Substitutions in an antibody Fv designed against tubulin-folding protein TBCE

The target is tubulin-folding protein TBCE from Amniota, possibly a single domain of it.

Target sequence: GSSGSSGQLLTLKIKCSNQPERQILEKQLPDSMTVQKVKGLLSRLLKVPVSELLLSYESSKMPGREIELENDLQPLQFYSVENGDCLLVRWSGPSSG

Starting heavy and light chains, each numbered sequentially: VH: QVQLTESGPGLVAPSQSLSITCTVSGFSLSKYLMHWVRQPPGKGLEWLVVIWLRGYKDYNSALKSRLSISKDNSKSQVFLKMNSLQTDDTAMYYCARSTSMKYWGQGTTLTVSS VL: DIELTQSPATLSVTPGDSVSLSCRASQSVRSNLHWYQQKSHESPRLLIKYASFLMSGIPSRFSGSGSGTDFTLSINSVETEDFGMYFCQQSGSKVFTFGGGTKLEIK

Modelled complex:
Amino acid sequence: GSSGSSGQLLTLKIKCSNQPERQILEKQLPDSMTVQKVKGLLSRLLKVPVSELLLSYESSKMPGREIELENDLQPLQFYSVENGDCLLVRWSGPSSG
Amino acid sequence: QVQLTESGPGLVAPSQSLSITCTVSGFSLSKYLMHWVRQPPGKGLEWLVVIWLRGYKDYNSALKSRLSISKDNSKSQVFLKMNSLQTDDTAMYYCARSTSMKYWGQGTTLTVSS
Amino acid sequence: DIELTQSPATLSVTPGDSVSLSCRASQSVRSNLHWYQQKSHESPRLLIKYASFLMSGIPSRFSGSGSGTDFTLSINSVETEDFGMYFCQQSGSKVFTFGGGTKLEIK
């Protein structure tokens, strides 16, 4: 990827963690977009409250390995999300572990 | 609050197997990836294994044939097994949470000695 | 596996000096590089994640930079509490690795 400057556009696949074989959609998102804003978009599309969404990404080089996006206030570039990676969404599951 | 606690046998003889447990609290194991990391006395950190959210497992290539990891989400426990122990497996063994490892246990010492 | 080479192995400094610690990866890890401090008989402490993000509670004299294969941890005006071991760790592949460490010691 290029520098960390704002506005570089990433083409990202979006999938559910529990059905990673199925792509929900594909979006072009700026790498400056925060995890919080991405969750807002997905909340509307999936009809799930933002507070229940957990987000990860999967590098195209490491299929099946989900890397957590733990800080909602950080942009995608903070996590080194790159063009062609997958965003994986999961819900706040049962409270038991 | 997030807590991780390792427990294990302390002392084992060469050629035996190690079984150690990481017990966690303050979070669900179904939502975070977990690691085992060891540190021989006076030496650096050596990453051993990760168990990913979907249950995939990846291992230190040099040790893969001797290692296994599993977890029990309902008991909040992660397990490490290592076969064919030798004296150079003597180390502090840690569990740690997430990709950037903010949360670590205090470690449990394994000594491999006759 | 991606090899992380830390240099120098040992830095001997006087409190007040500014230092830079190097971590070089055998192949690109993008920004998936994290820095830890470890004092004697303690678990490692995460200082910086993703090359440059300073963790809450870590003094601002610590900073990180780099991407790809070359990474630097900088400490401006070293304090006595900073002496200890420093490790880098990569998460750019499915197999994680740590560097061999740099010991920061009093001159």
């Amino acid at each position: 990827g290029s520098s960390g400057s704002s506005g570089q556009l990433l083409t990202l696949k979006i999938k559910c963690s529990n059905q990673p074989e199925r792509q929900i959609l594909e979006k072009q998102l700026p790498d400056s977009m925060t995890v919080q804003k991405v969750k807002g978009l997905l909340s509307r599309l999936l009809k799930v409250p933002v507070s229940e969404l957990l987000l990860s990404y999967e590098s195209s080089k490491m299929p099946g390995r989900e890397i957590e996006l733990e800080n909602d206030l950080q942009p995608l570039q903070f996590y080194s999300v790159e063009n062609g990676d997958c965003l994986l969404v999961r819900w706040s599951g049962p409270s038991s572990g | 609050q997030v807590q991780l606690t390792e427990s294990g046998p302390g002392l084992v003889a060469p050629s035996q197997s190690l079984s150690i447990t990481c017990t966690v609290s303050g979070f669900s194991l179904s939502k975070y990836l977990m690691h085992w990391v060891r540190q021989p006395p006076g030496k650096g950190l050596e990453w051993l294994v990760v168990i990913w959210l979907r249950g995939y497992k990846d291992y230190n290539s040099a040790l893969k044939s001797r290692l296994s990891i599993s977890k029990d989400n309902s008991k909040s426990q992660v397990f490490l097994k290592m076969n064919s122990l030798q004296t150079d497996d003597t180390a502090m063994y840690y569990c740690a949470r997430s990709t950037s490892m903010k949360y670590w246990g205090q470690g449990t010492t394994l000594t491999v000695s006759s | 596996d991606i090899e992380l080479t830390q240099s120098p192995a040992t830095l001997s400094v006087t409190p007040g000096d500014s230092v830079s610690l190097s971590c070089r990866a055998s192949q690109s890890v993008r920004s998936n590089l994290h820095w830890y401090q470890q004092k004697s008989h303690e678990s490692p402490r995460l200082l910086i994640k993703y090359a440059s993000f300073l963790m809450s509670g870590i003094p601002s004299r610590f900073s990180g930079s780099g991407s790809g294969t070359d990474f630097t941890l900088s400490i401006n005006s070293v304090e006595t509490e900073d002496f200890g071991m420093y490790f880098c760790q990569q998460s750019g592949s499915k197999v994680f690795t740590f560097g061999g460490g740099t010991k920061l010691e009093i001159k």

All structures and binding outcomes described here are computed predictions, not measurements.

The first variant changes S to N at light position 31, in CDR-L1. The starting design has no reliable placement on the target, so the serine's contacts are unknown. The substitution is predicted to stabilize the complex, and the variant becomes the baseline. Light N31 hydrogen bonds to target S80 and the backbone of target F78, suggesting that the longer amide reaches partners that serine cannot.

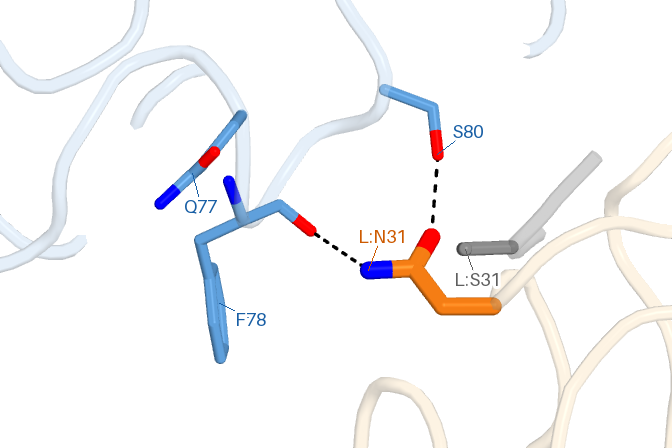
S to N at light position 31 near target Q77, F78 and S80, with the old side chain gray, the new one orange and target residues blue. The close-ups each come from a single predicted structure, whose polar contacts are dashed; the text counts only contacts that most of the models share.

The next substitution is T to A at heavy position 99, in CDR-H3, where threonine hydrogen bonds to target E68. The variant is predicted to grip the target less firmly than the baseline and is dropped. It cannot be placed with confidence, plausibly because alanine has no hydroxyl to offer the acidic side chain.

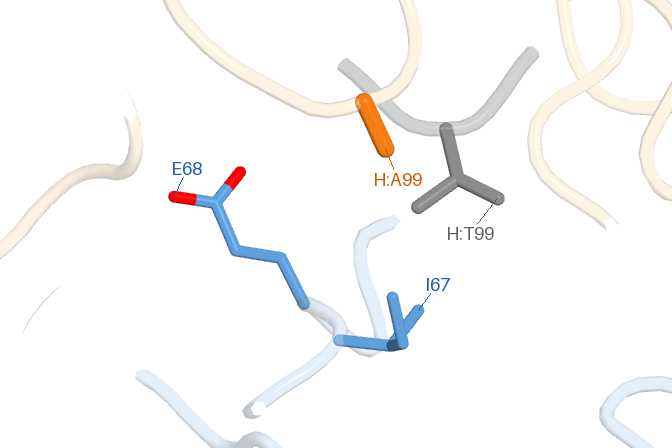
T to A at heavy position 99, with target I67 and E68.

One variant combines S to T at heavy position 30, R to K at heavy position 54 and Y to E at light position 50. Heavy S30 has no lasting contact, heavy R54 lies against target P20 and forms a salt bridge with target E66, and light Y50 rests on target F78 and Y79. With these in place, predicted binding rises sharply, and all three enter the baseline.

Heavy T30 still lacks a partner, while heavy K54 stays against target E66 but shifts its salt bridge to E58. Light E50 keeps the aromatic contacts and hydrogen bonds to target Y79, despite the nearby like charge of target E70. Elsewhere, contacts form with target E70, R90 and W91, and others with target E68, E70 and E82 disappear. The interface appears to resettle, and no single substitution can be credited.

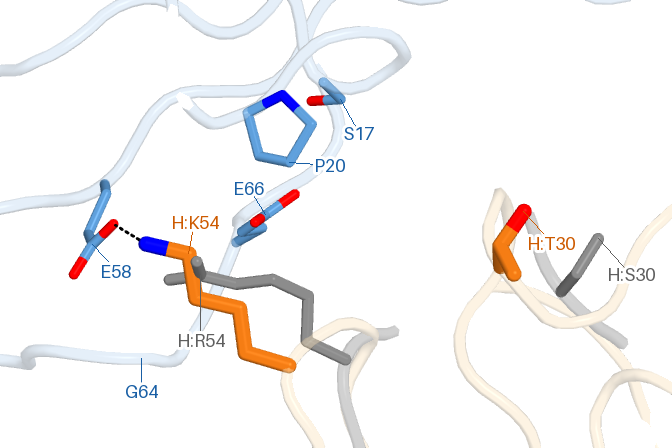
R to K at heavy position 54 and S to T at heavy position 30, with target P20, E58 and E66.

Y to F at heavy position 56, in CDR-H2, alters a ring lying against target G64 and R65. It yields a binder predicted to be about equivalent to the baseline, which keeps tyrosine. Phenylalanine touches the same residues, so the hydroxyl seems to contribute little.

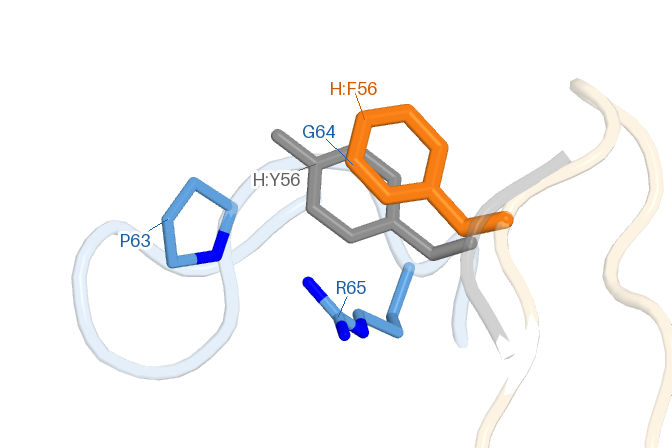
Y to F at heavy position 56, with target P63, G64 and R65.

F to L at light position 53, in CDR-L2, replaces a ring that rests on target N71. The prediction is much worse, and phenylalanine stays. The variant has no dependable binding geometry. A flat ring may cover the target's amide in a way that branched leucine cannot.

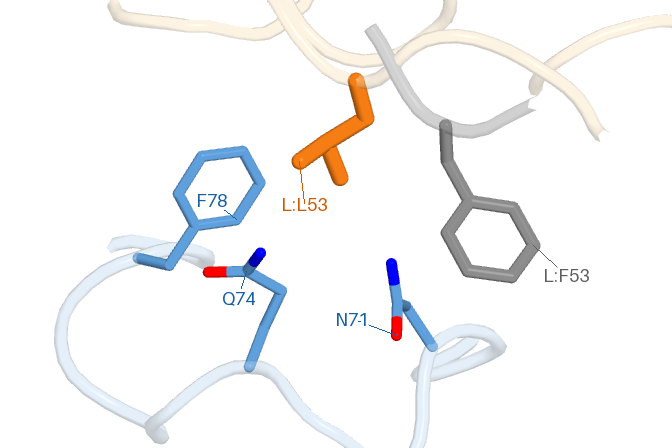
F to L at light position 53, with target N71, Q74 and F78.

E to I at light position 50 replaces the glutamate that sits near target E70, touches F78 and hydrogen bonds to Y79. The substitution greatly destabilizes the modelled complex and is not kept. No convincing placement emerges. Losing the hydrogen bond may cost more than relieving the charge repulsion gains.

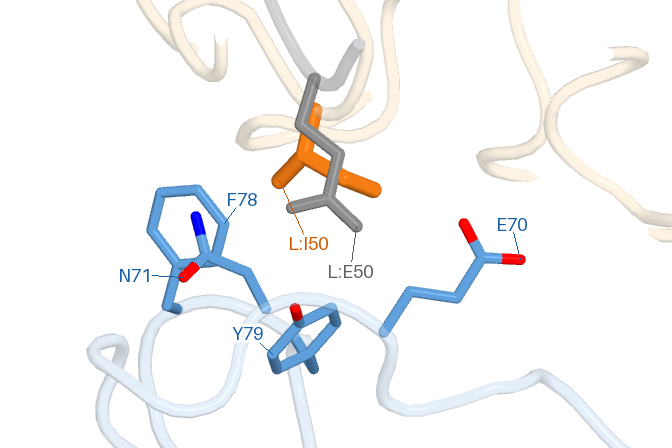
E to I at light position 50, with target E70, N71, F78 and Y79.

Another variant changes K to Y at heavy position 31, in CDR-H1. The lysine lies against target R90 and W91, bonding to the W91 backbone and, through its own backbone, to R90. This binder is predicted to grip more firmly and becomes the baseline. Tyrosine gives up the bond to target W91, keeps the other contacts and adds a hydrogen bond to target N18. Its ring probably offers a broader packing surface while carrying a hydroxyl to the new partner.

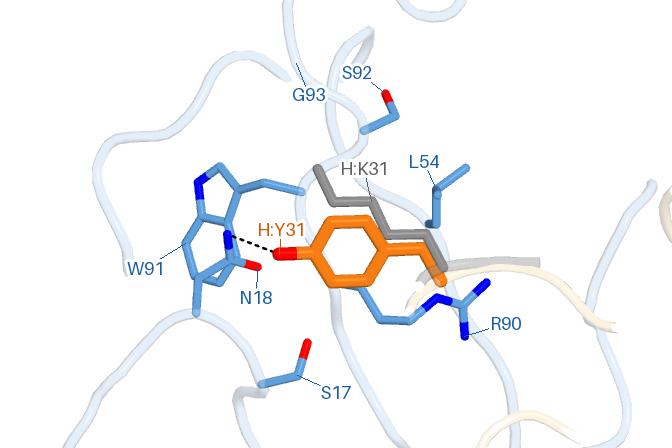
K to Y at heavy position 31, with target N18, R90 and W91.

E to F at light position 50 replaces a glutamate that now hydrogen bonds to target N71 as well as Y79, still beside E70 and F78. With phenylalanine in place, predicted binding falls steeply, and glutamate is retained. The complex cannot be modelled confidently. Like isoleucine, phenylalanine has no polar tip, which this site appears to need despite its aromatic neighbours.

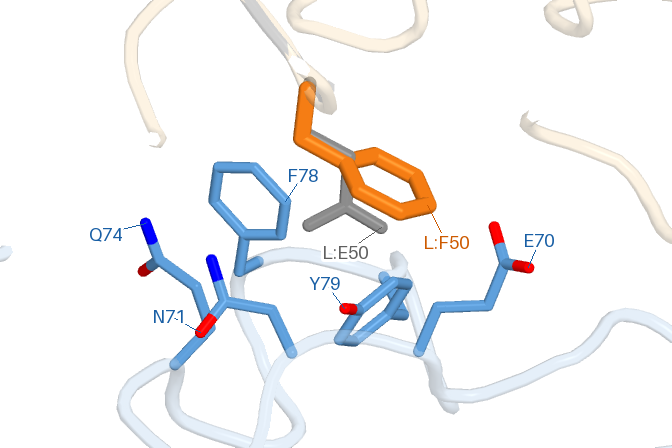
E to F at light position 50, overlaid on the baseline's pose, with target E70, N71, F78 and Y79.

Y to Q at heavy position 56 exchanges the ring that now spans target P63, G64 and R65 for an amide. The result is a looser predicted binder, which is set aside. Glutamine touches only target G64, although light K94 gains contact with target R65. A flexible chain probably covers this loop less well than a ring.

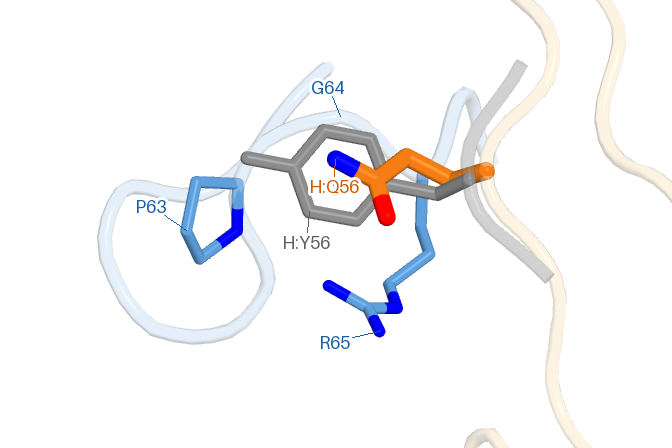
Y to Q at heavy position 56, with target P63, G64 and R65.

S to N at heavy position 98 enlarges a CDR-H3 residue that hydrogen bonds to target E68. In a word, the prediction is worse, and serine stays. Asparagine lies against target E68 and bonds to it and to E70, and light K94 meets target R65, but heavy L33 loses contact with target E68. The extra bulk may disturb neighbouring packing enough to outweigh the added bonding.

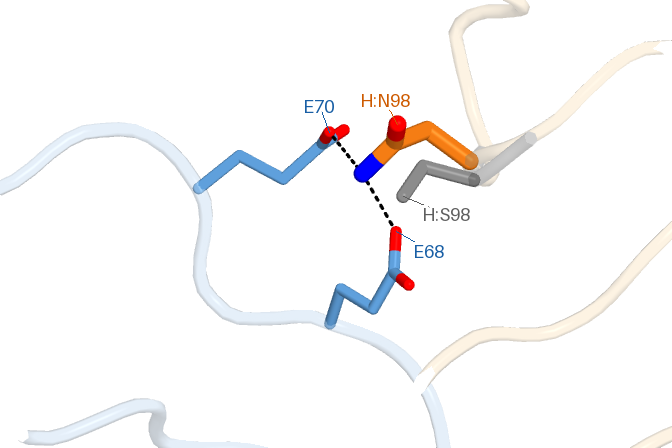
S to N at heavy position 98, with target E68 and E70.

A combined variant changes Y to F at heavy position 31, Y to G at heavy position 32 and F to L at light position 53. Heavy Y31 engages target N18, R90 and W91, heavy Y32 touches target L54, and light F53 touches target N71. Together, the substitutions strongly destabilize the predicted complex, and none is kept.

Heavy F31 retains only target R90, heavy G32 merely grazes target E68, and light L53 still meets target N71. Light K49 gains a salt bridge to target E70, but heavy S100 loses its backbone bond there, and heavy L53 leaves target R90. The light-chain substitution is already unfavorable alone, so the cost of the heavy-chain changes is unresolved.

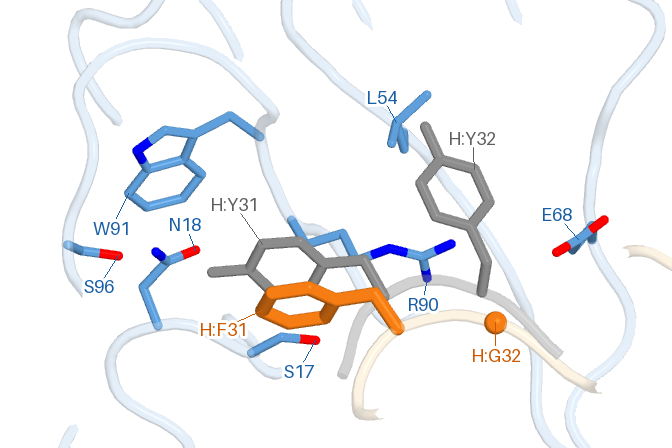
Y to F at heavy position 31 and Y to G at heavy position 32, with target N18, L54, E68, R90 and W91.

Y to H at heavy position 56 puts a smaller ring where tyrosine covers target P63, G64 and R65. The variant is expected to grip about as firmly as the baseline, which is unchanged. Histidine loses target P63 but lies against G64 and R65 and hydrogen bonds to the G64 backbone. Taken with phenylalanine and glutamine, this suggests that a flat ring is what matters here.

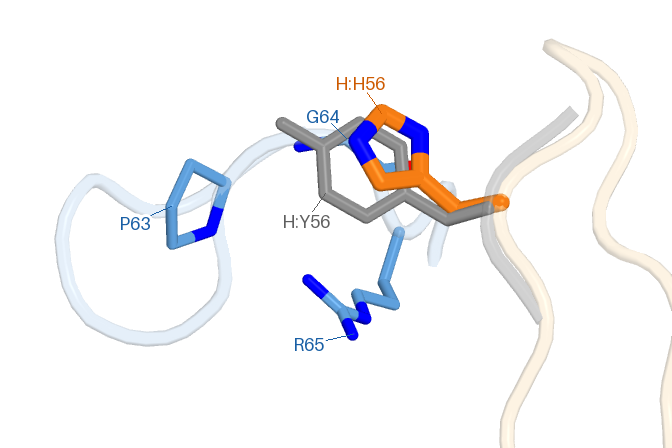
Y to H at heavy position 56, with target P63, G64 and R65.

N to I at light position 31 replaces an asparagine that, in this baseline, simply rests against target F78. With isoleucine in place, computed binding falls sharply, and asparagine remains. The contact persists, but hydrogen bonds are lost from light R30 to the target F78 backbone and from the heavy S100 backbone to target E70. A branched, nonpolar side chain may shift how both chains sit.

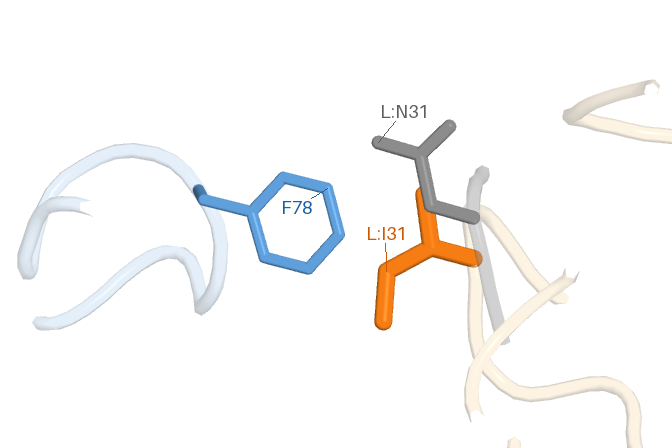
N to I at light position 31, with target F78.

The next variant changes K to R at heavy position 54, T to D at heavy position 99 and E to Y at light position 50. Heavy K54 engages target E58 and E66, heavy T99 bonds to target E68, and light E50 bonds to target N71 and Y79. The combination yields a far looser predicted binder and is discarded. No trustworthy contacts can be assigned. Aspartate may repel target E68, but its effect cannot be separated from the two returns to starting residues.

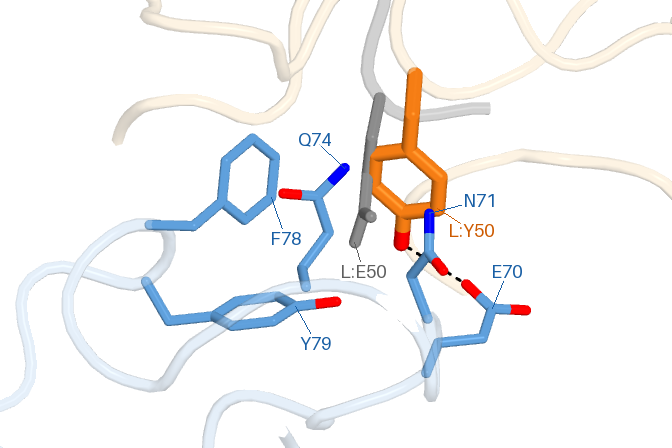
E to Y at light position 50, with target E70, N71, F78 and Y79.

L to Y at heavy position 53, in CDR-H2, enlarges a residue that touches target E66 and R90 and bonds to E66 through its backbone. The modelled outcome is much worse, so leucine stays. Tyrosine keeps that packing and hydrogen bonds to target S17 and E66, while light K94 meets target R65. However, the backbone bond disappears, and heavy Y31 loses its bond to target N18, suggesting that the ring crowds this patch.

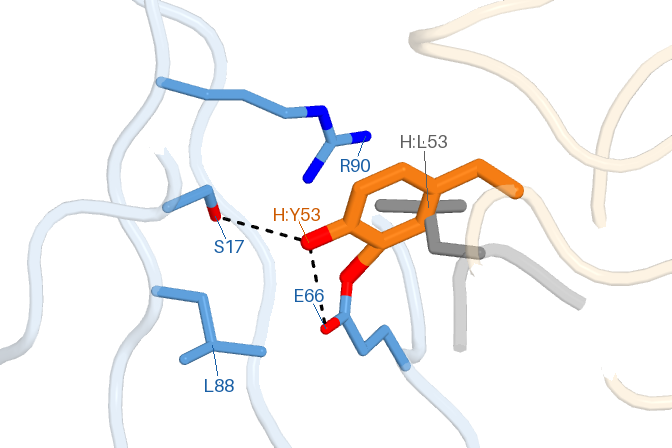
L to Y at heavy position 53, with target S17, E66, L88 and R90.

F to M at light position 53 swaps the ring on target N71 for a flexible chain. The substitution markedly destabilizes the computed complex and is not adopted. Methionine still reaches target N71, but heavy L33 leaves target E68, and the backbone-mediated bonds of heavy S100 with target E70 and light R30 with target F78 are lost. As with leucine, hydrophobicity alone seems unable to replace the ring.

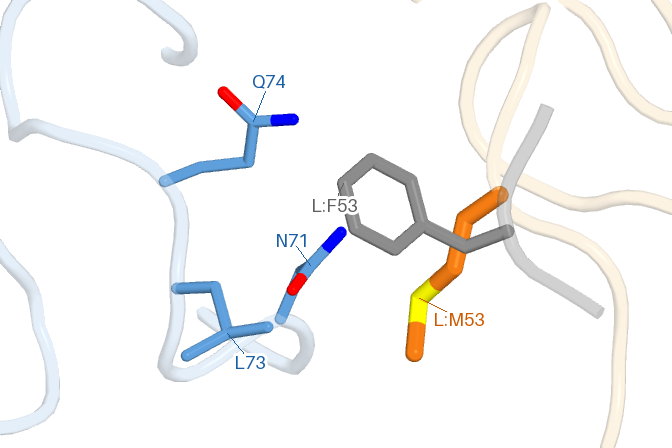
F to M at light position 53, with target N71, L73 and Q74.

K to N at heavy position 54 replaces the lysine that pairs with target E58 and lies against target E66. The variant is predicted to grip far less firmly, and lysine is kept. Asparagine instead touches target G64 and bonds to its backbone. New light-chain packing on target F78 and R65 accompanies lost hydrogen bonds to target E70 and F78. A long, positive side chain probably anchors the loop on this acidic surface.

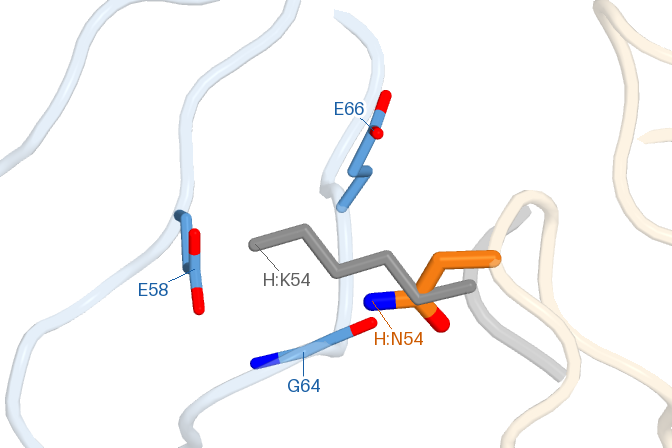
K to N at heavy position 54, with target E58, G64 and E66.

The best design overall carries heavy T30, Y31 and K54 with light N31 and E50. It is predicted to bind far better than the starting design, and its modelled interface is moderately confident.

Final sequences: VH: QVQLTESGPGLVAPSQSLSITCTVSGFSLTYYLMHWVRQPPGKGLEWLVVIWLKGYKDYNSALKSRLSISKDNSKSQVFLKMNSLQTDDTAMYYCARSTSMKYWGQGTTLTVSS VL: DIELTQSPATLSVTPGDSVSLSCRASQSVRNNLHWYQQKSHESPRLLIKEASFLMSGIPSRFSGSGSGTDFTLSINSVETEDFGMYFCQQSGSKVFTFGGGTKLEIK

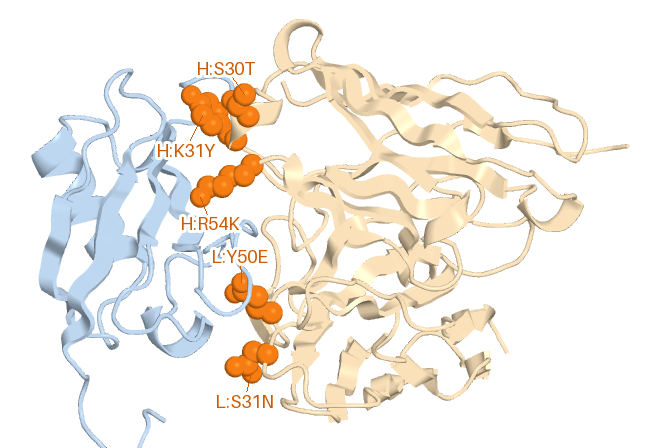
The whole final complex, with the target pale blue, the binder pale orange and side chains that differ from the start as orange spheres.

On the heavy chain, the predictions favor positive charge and small hydrogen-bond donors against the target's acidic surface: K54 for target E58, and the hydroxyls of S98, T99 and S100 for target E68 and E70. They also favor tyrosine at heavy 31 against target N18, R90 and W91, leucine over tyrosine at heavy 53, and a ring at heavy 56, where Y, F and H serve about equally. Heavy W52 packs against target M62, R65 and E66, and heavy D58 pairs with target R65, although these, like heavy S100, are untested.

On the light chain, the predictions favor asparagine at 31 beside target F78, a hydrogen-bonding glutamate at 50 for target N71 and Y79, and phenylalanine at 53 over target N71. They disfavor nonpolar residues at light 31 and 50, removal of the ring at light 53 or heavy 56, added bulk at heavy 53 or 98, and loss of the heavy 54 charge or heavy 99 hydroxyl.